Researcher: The target is a HAD family phosphatase from Chloroflexota.

Target sequence: MRLIVLDCDGVISKGEAQPFNPALFARLADLNRRARRGEAVPAVTLNTGRPSPYVEAVMQAIEGWQPALFENGAGMYLPGPYQFKTTPLLTQTHKTALRQIVQRLDREFVQPGHLYWQPGKSVCHSLFAHPPRTISEFLPDVQATVAQISADFVAVPAVLALNIYPAHITKGSGLRWLAGEAGIAPAEMGGVGDSSSDVDFLRLVGRPAAPANATGDVKSVAEFVASGENAAGLLQILDYWQV

Starting binder: MRRRRTFVFKVDGTRVYYYDADTGELLDTYDIPPNPQLDQVADGLAALVKYERDVDAYVAAVRDDGTITVYADED

Structure prediction before any mutation:
Amino acid sequence: MRLIVLDCDGVISKGEAQPFNPALFARLADLNRRARRGEAVPAVTLNTGRPSPYVEAVMQAIEGWQPALFENGAGMYLPGPYQFKTTPLLTQTHKTALRQIVQRLDREFVQPGHLYWQPGKSVCHSLFAHPPRTISEFLPDVQATVAQISADFVAVPAVLALNIYPAHITKGSGLRWLAGEAGIAPAEMGGVGDSSSDVDFLRLVGRPAAPANATGDVKSVAEFVASGENAAGLLQILDYWQV
Amino acid sequence: MRRRRTFVFKVDGTRVYYYDADTGELLDTYDIPPNPQLDQVADGLAALVKYERDVDAYVAAVRDDGTITVYADED
Repeated sequence: MRLIVLDCDGVISKGEAQPFNPALFARLADLNRRARRGEAVPAVTLNTGRPSPYVEAVMQAIEGWQPALFENGAGMYLPGPYQFKTTPLLTQTHKTALRQIVQRLDREFVQPGHLYWQPGKSVCHSLFAHPPRTISEFLPDVQATVAQISADFVAVPAVLALNIYPAHITKGSGLRWLAGEAGIAPAEMGGVGDSSSDVDFLRLVGRPAAPANATGDVKSVAEFVASGENAAGLLQILDYWQV
Repeated sequence: MRRRRTFVFKVDGTRVYYYDADTGELLDTYDIPPNPQLDQVADGLAALVKYERDVDAYVAAVRDDGTITVYADED
């Protein structure tokens, strides 16, 4: 195993606004330092839905030096050269359509005061409804607007948001991109995830694992399911891998 | 005749846990902002079930402890 690829929410922490585990972060940083100096241990990086500022900060905290994925494989952070890249799966036609989608949704839903953007996103955007309004009020109209501009983009409800993203960009497509960038085959990777969005990248890695809080479909593809949740589960996974 | 499925969602801080009520299986998780309005959360969850399963889904109950029940009628 040459690389460990971690989801963030439900793996390194419980989620948004929840504390990180300092002992876990110290252990991940130790792996990264040892791998960088040529010890026979894996480096550690990320594959997360979180935006690039989150990934930059977490990678700094774990002394990460391998490429990391953000926005569900739409972007990559390279710590060494300090670069941020957009997935090569977005053609110029996709980039033009994305600009048109964002501009149209802004004009039709945000400027009138119905919805507002989540800040900090570049490819995978989210719209929220101003209370007491709800996302279901706007979902059909937002979906129709996106579909009029491009069949390659979707608008999907989440709990409090409408997520607008290119349908062909996934954590799995991100993992293939990461593999090429790092020069490490997926078979030489460990992966940890907890939710359905992780299944496709976990199917690609040589050693998939999950914490106790993982969904049923994630547990079914994992070679090992920890008894602990979140960071405690990840520590058990690292012990199972003997790293 | 319709077939009714029951889904239960538990709001715990900034996460929502999505369960099949009959099996107890955790189906998925979602992130939300801190201190959400439960009525907006319940509406979003019903819309999500409707979209993902292509069924008539609606909120059956919202409890103060953050437990939300959604029915899905399949015909």

Modeller: Every structure and binding change here comes from a model's prediction of the interface, not from measurement.

Researcher: What do V41L, D43Q and G44I do in the binder's first helix?

Modeller: They cause a large predicted loss. Originally V41 rests against target V159 and L160, D43 hydrogen-bonds to target T134 and S136, and G44 grazes target I135, A158 and V159. The variant cannot be placed reliably. Isoleucine may crowd the space glycine leaves, though no substitution is isolated.

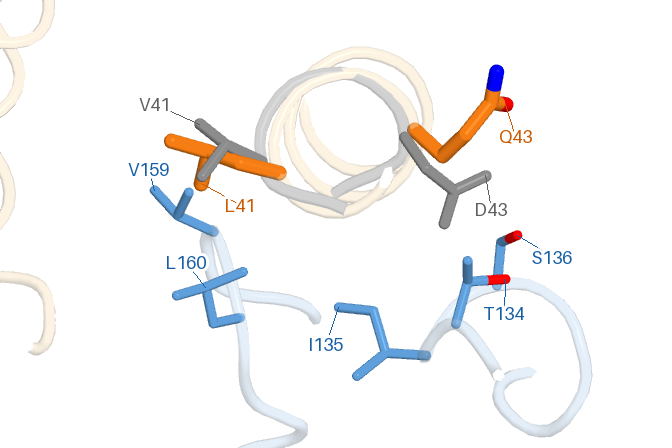
D43Q and V41L overlaid on the earlier pose, with old side chains gray, new ones orange, and target residues including T134, S136, V159 and L160 blue. Here and below, any dashes link polar atoms that lie close in one sampled model; the discussion ignores those that don't recur across predictions.

Researcher: And V16M, Y17E, V41F and Y51A?

Modeller: Predicted binding is much weaker, with no dependable pose. Binder V16 and Y17 only skim the target, whereas Y51 lies against target V156 and P157. Removing that ring or enlarging binder V41 could spoil the nonpolar fit.

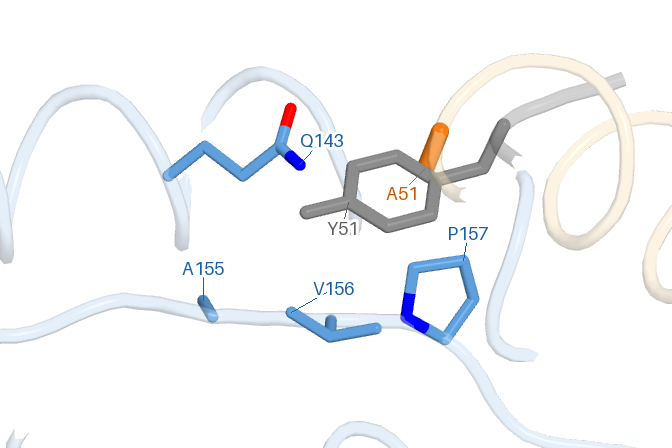
Y51A beside target Q143, V156 and P157.

Researcher: What about D28Q, in the third strand?

Modeller: Predicted binding is essentially unchanged. The side chain trades contact with target T215 for a hydrogen bond to target S196, apparently an even exchange. The starting design remains the incumbent.

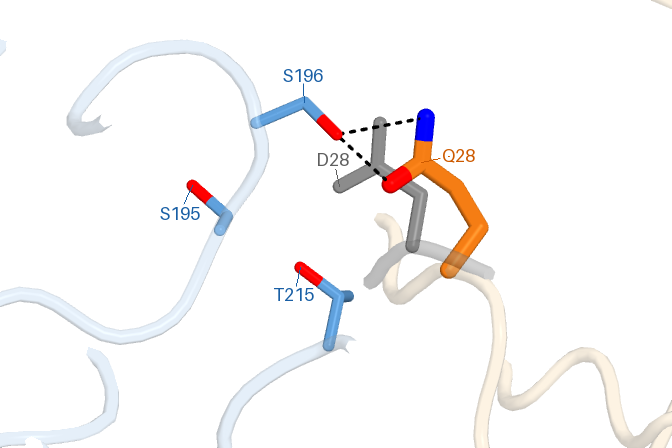
D28Q with target S195, S196 and T215.

Researcher: How do R15A, Y17W, E25H and D28A fare?

Modeller: The predicted effect is negative, and the pose is uncertain. Alanines cannot keep binder R15's salt bridge to target D194 or its hydrogen bond to target K14's backbone, and may lose D28's contact with target T215. Binder Y17 and E25 have little contact to lose, but the blame cannot be divided.

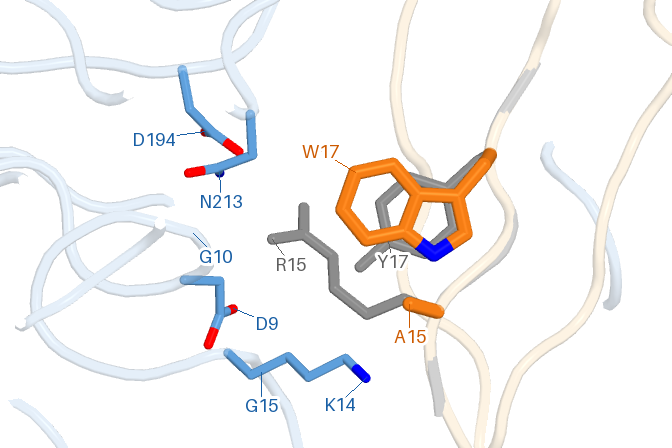
R15A and Y17W overlaid on the earlier pose, near target K14, D194 and N213.

Researcher: And Y17R alone?

Modeller: There is no appreciable predicted change. This second-strand tyrosine brushes target K14, and arginine only brushes target N213 and E229, suggesting a peripheral position.

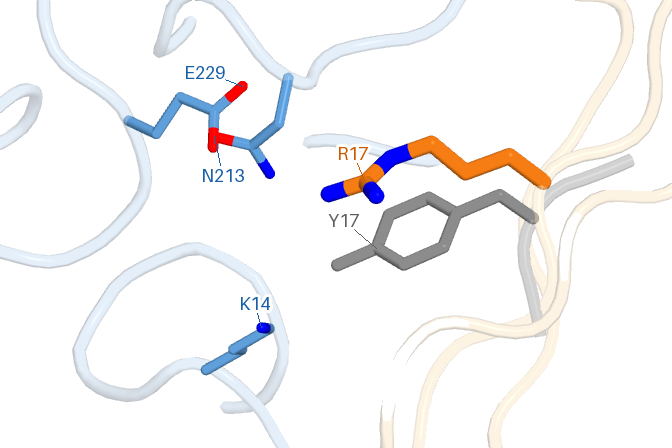
Y17R with target K14, N213 and E229.

Researcher: What comes of Y18Q, D28E and D43E?

Modeller: Predicted binding stays about level. Binder E28 reaches beyond target T215 to hydrogen-bond with S196's backbone and side chain, while binder E43 loses the bonds to target T134 and S136. These may cancel. Binder position 18 makes no lasting contact either way.

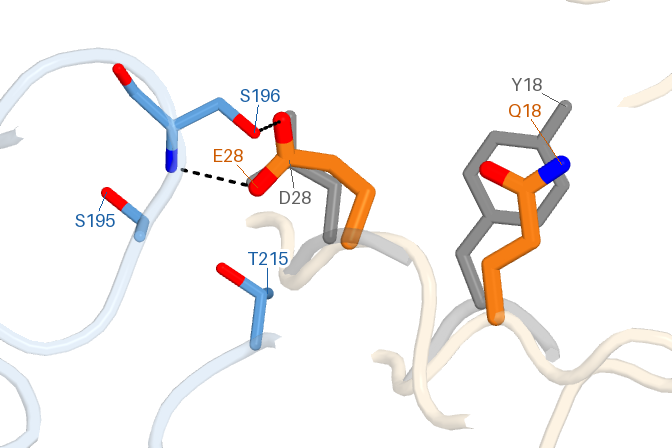
D28E and Y18Q, shown with target S195, S196 and T215.

Researcher: What does reversing a charge with R15D do?

Modeller: The predicted effect is neutral. Arginine's bridge to target D194 goes, and aspartate pairs with target K14 in place of binder D12. Binder T14 also loses target E16. The lysine still has an acidic partner, which may explain the tolerance.

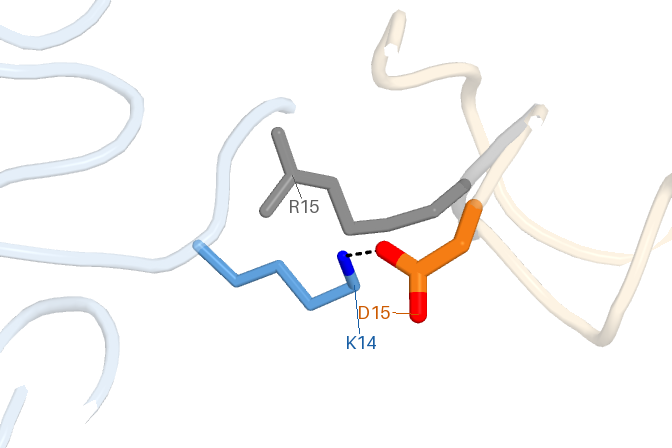
R15D beside target K14, with the old binder overlaid on the new pose.

Researcher: And G44N by itself?

Modeller: Predicted binding is reduced, and no reliable pose emerges. Glycine lets the helix lie close to target I135, A158 and V159, so asparagine is probably too bulky there.

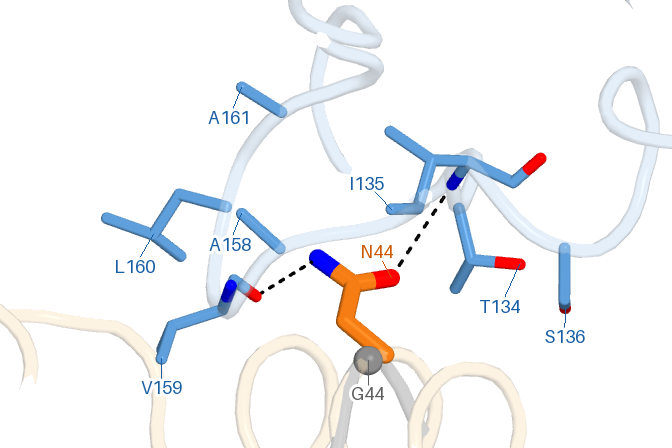
G44N among target I135, A158 and V159.

Researcher: How about Y30W, I32V, Q40L and G44W?

Modeller: That step brings a large predicted loss, leaving the pose unresolved. In the incumbent, Y30 and I32 cover target V159, and Q40 hydrogen-bonds to target R133's backbone. Crowding by tryptophan at 44 would fit the G44N result, though the other substitutions may contribute.

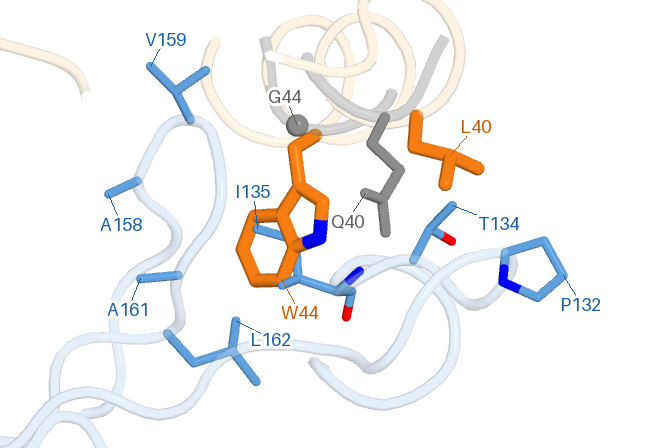
G44W and Q40L overlaid on the earlier pose, near target P132, I135, A158 and V159.

Researcher: What happens with D31S, in the third strand?

Modeller: Predicted binding is improved, making this the incumbent. Binder D31 presses against target D9 and E16, both acidic, whereas serine touches them only lightly. Relief of charge repulsion is the likely reason. Elsewhere, binder D28 gains a hydrogen bond to target S196's backbone and binder A47 meets target P157, although some other contacts lapse.

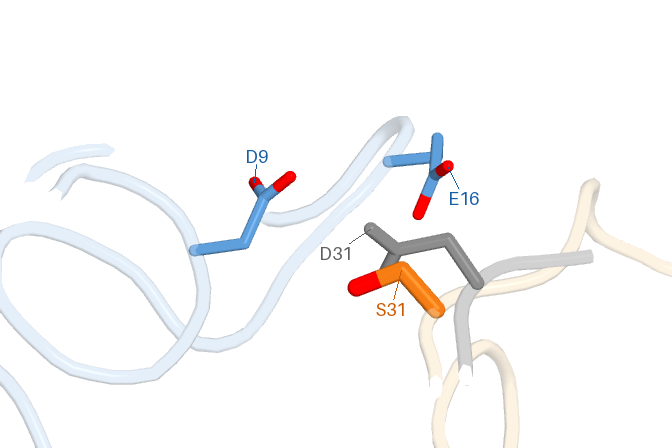
D31S beside target D9 and E16.

Researcher: On that background, what about D12Y, Y17W, L27V and Q40I?

Modeller: They give a predicted loss. Binder Y12 forfeits the salt bridge to target K14. Binder I40 lies against target P131, P132 and T134 but cannot keep glutamine's hydrogen bond to target R133. Either polar loss could matter, while binder positions 17 and 27 remain marginal.

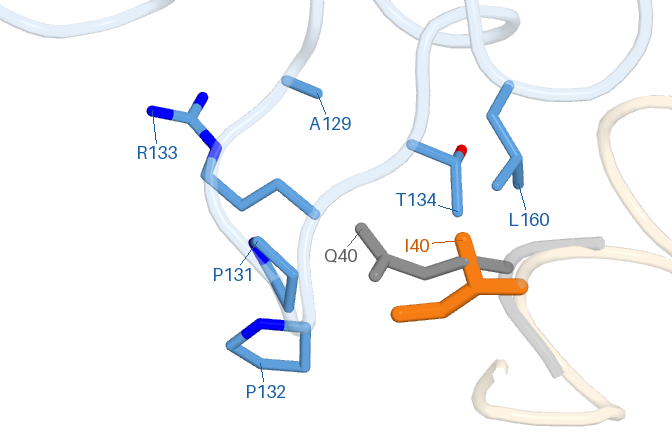
Q40I with target P131, P132, R133 and T134.

Researcher: And L26H, S31D, Q40I and D43E?

Modeller: Predicted binding is weaker. Binder H26 adds a hydrogen bond to target A214's backbone, but D31 again puts negative charge beside target D9. Binder positions 40 and 43 also lose their bonds to target R133, T134 and S136. Together these costs seem to outweigh the new bond.

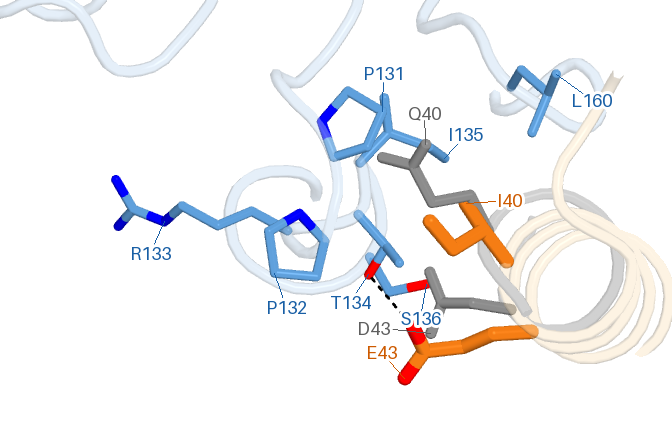
Q40I and D43E near target P131, R133, T134 and S136.

Researcher: What follows from N35G, A47N and D75N?

Modeller: The predicted effect is negative. Binder position 47 shifts from target P157 to S136, and the binder's hydrogen bonds to the backbones of target S196 and R133 disappear. Binder positions 35 and 75 have no consistent contact before or after, so the cause is unclear.

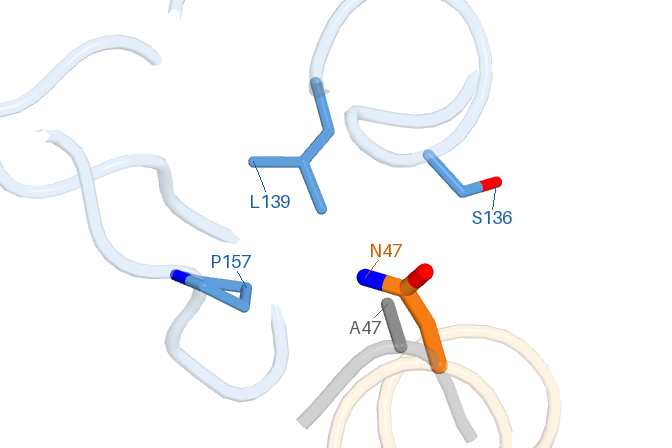
A47N with target S136, L139 and P157.

Researcher: How do L26T, T29N and I32R turn out?

Modeller: Predicted binding is sharply reduced, with no trustworthy pose. In the incumbent, L26 leans on target T215, T29 skims that area, and I32 sits against target V159 and L160. A charged arginine plausibly suits that hydrophobic patch poorly, but it is not tested alone.

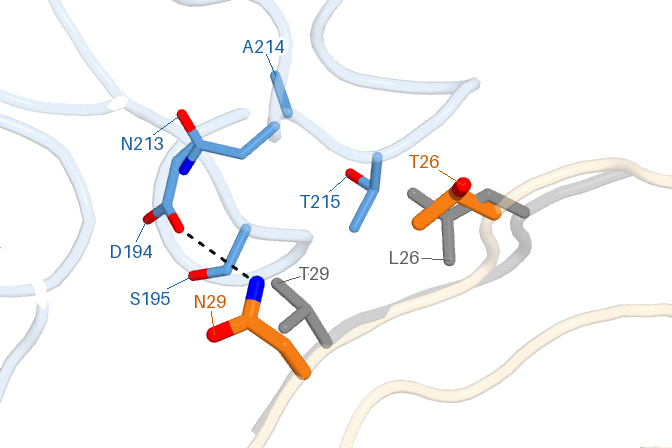
L26T and T29N near target D194, S195 and T215.

Researcher: What about D28E, P36S, Q37P and D39E?

Modeller: This is a predicted gain, and all four enter the incumbent. Binder E28 keeps the hydrogen bonds to target S196, S36 still grazes target L160, P37 leaves target P131, and E39 stays clear. Binder R15 regains target K14's backbone and binder L48 meets target P157, while bonds to target R133 and T134 go. These mixed contacts single out no cause.

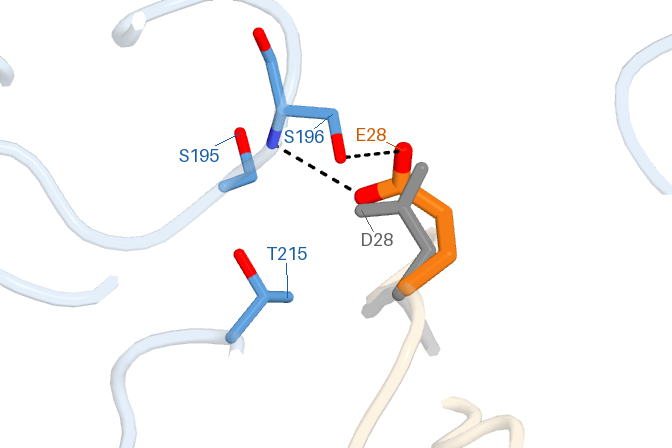
D28E beside target S195, S196 and T215.

Researcher: And Y51E, further along the helix?

Modeller: Predicted binding is about the same, so tyrosine stays. Glutamate keeps contact with target P157, exchanges target V156 for L139, and hydrogen-bonds to target Q143. An aromatic ring seems dispensable here.

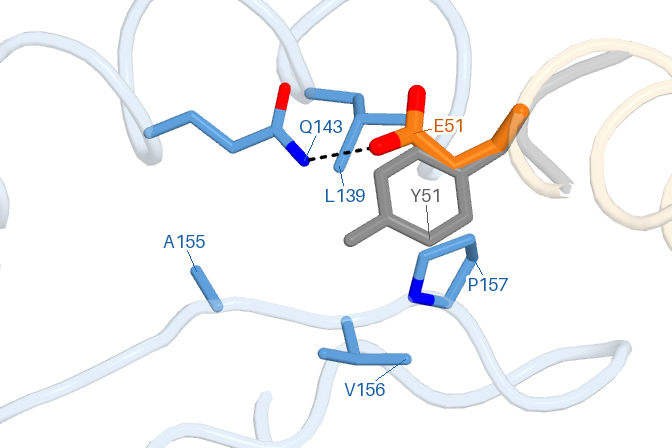
Y51E with target L139, Q143, V156 and P157.

Researcher: What do D12T, S36P and Y51F do?

Modeller: They leave predicted binding weaker. Binder F51 retains tyrosine's contacts with target V156 and P157, and P36 still just reaches target L160. Binder T12 loses the salt bridge to target K14, a plausible cost, although binder L48 also slips off target P157.

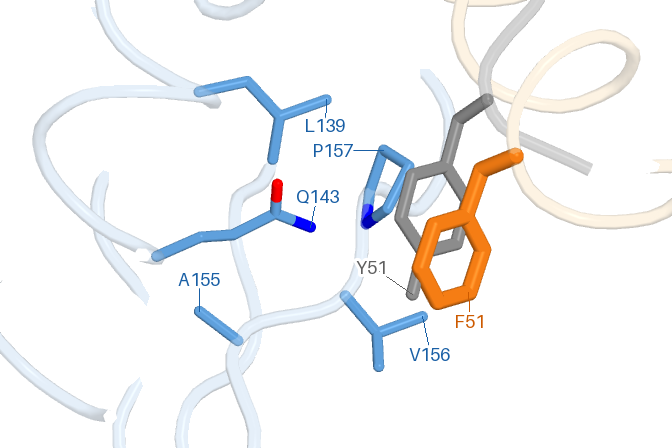
Y51F near target Q143, V156 and P157.

Researcher: And Q40E, G44A and A47N?

Modeller: The predicted effect is positive, and all three are kept. Binder A44 settles against target V159, which glycine only grazes, so a methyl group seems to fit where larger groups do not. Binder N47 turns a light touch on target S136 into a hydrogen bond, while E40 eases away from target P131. A47N also appears in a losing step, and no single substitution can take the credit.

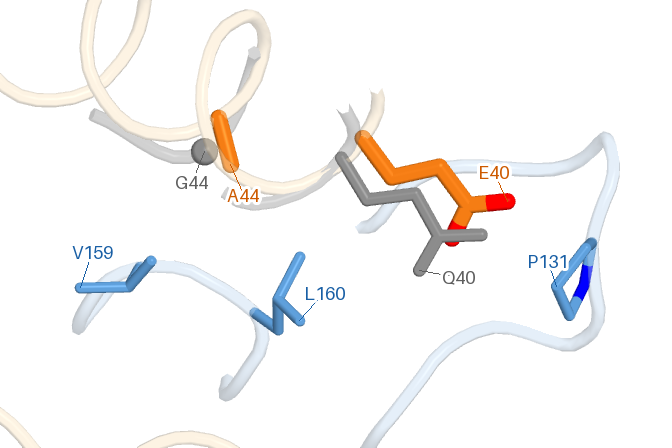
Q40E and G44A with target P131, V159 and L160.

Researcher: Which design is best overall?

Modeller: The incumbent from that step, whose predicted binding is far stronger than the start's, with a confidently modelled interface. It carries D28E, D31S, P36S, Q37P, D39E, Q40E, G44A and A47N.

Its sequence: MRRRRTFVFKVDGTRVYYYDADTGELLETYSIPPNSPLEEVADALANLVKYERDVDAYVAAVRDDGTITVYADED

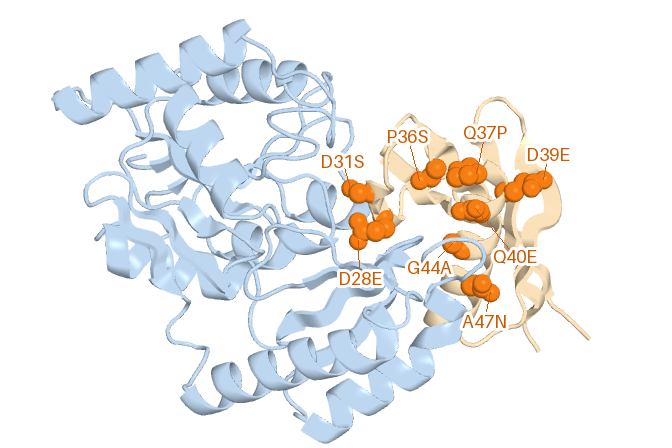
The final complex, with the target pale blue, the binder pale orange and side chains that differ from the start as orange spheres.

Researcher: What does this target want from a binder?

Modeller: The predictions favor hydrophobic cover over target P157 to L160, supplied by binder Y30, I32, P33, A44, L45 and L48. Binder position 44 should stay small, while position 51 accepts tyrosine or glutamate, both able to touch target P157 and hydrogen-bond to Q143.

Around that patch they favor matched polar partners: an acid such as binder D12 for target K14, and hydrogen-bonding side chains at binder 28 and 47 for target S196 and S136. Binder T14 and R15 engage target E16, though the arginine appears replaceable, and binder L26 rests on target T215. The clearest isolated lesson is a small, neutral serine at binder 31, beside target D9 and E16.

The predictions disfavor an acid at binder 31 and bulk at 44. Less certainly, since the evidence comes from combined substitutions, they also disfavor charge at binder 32 and leaving target K14 without an acidic partner.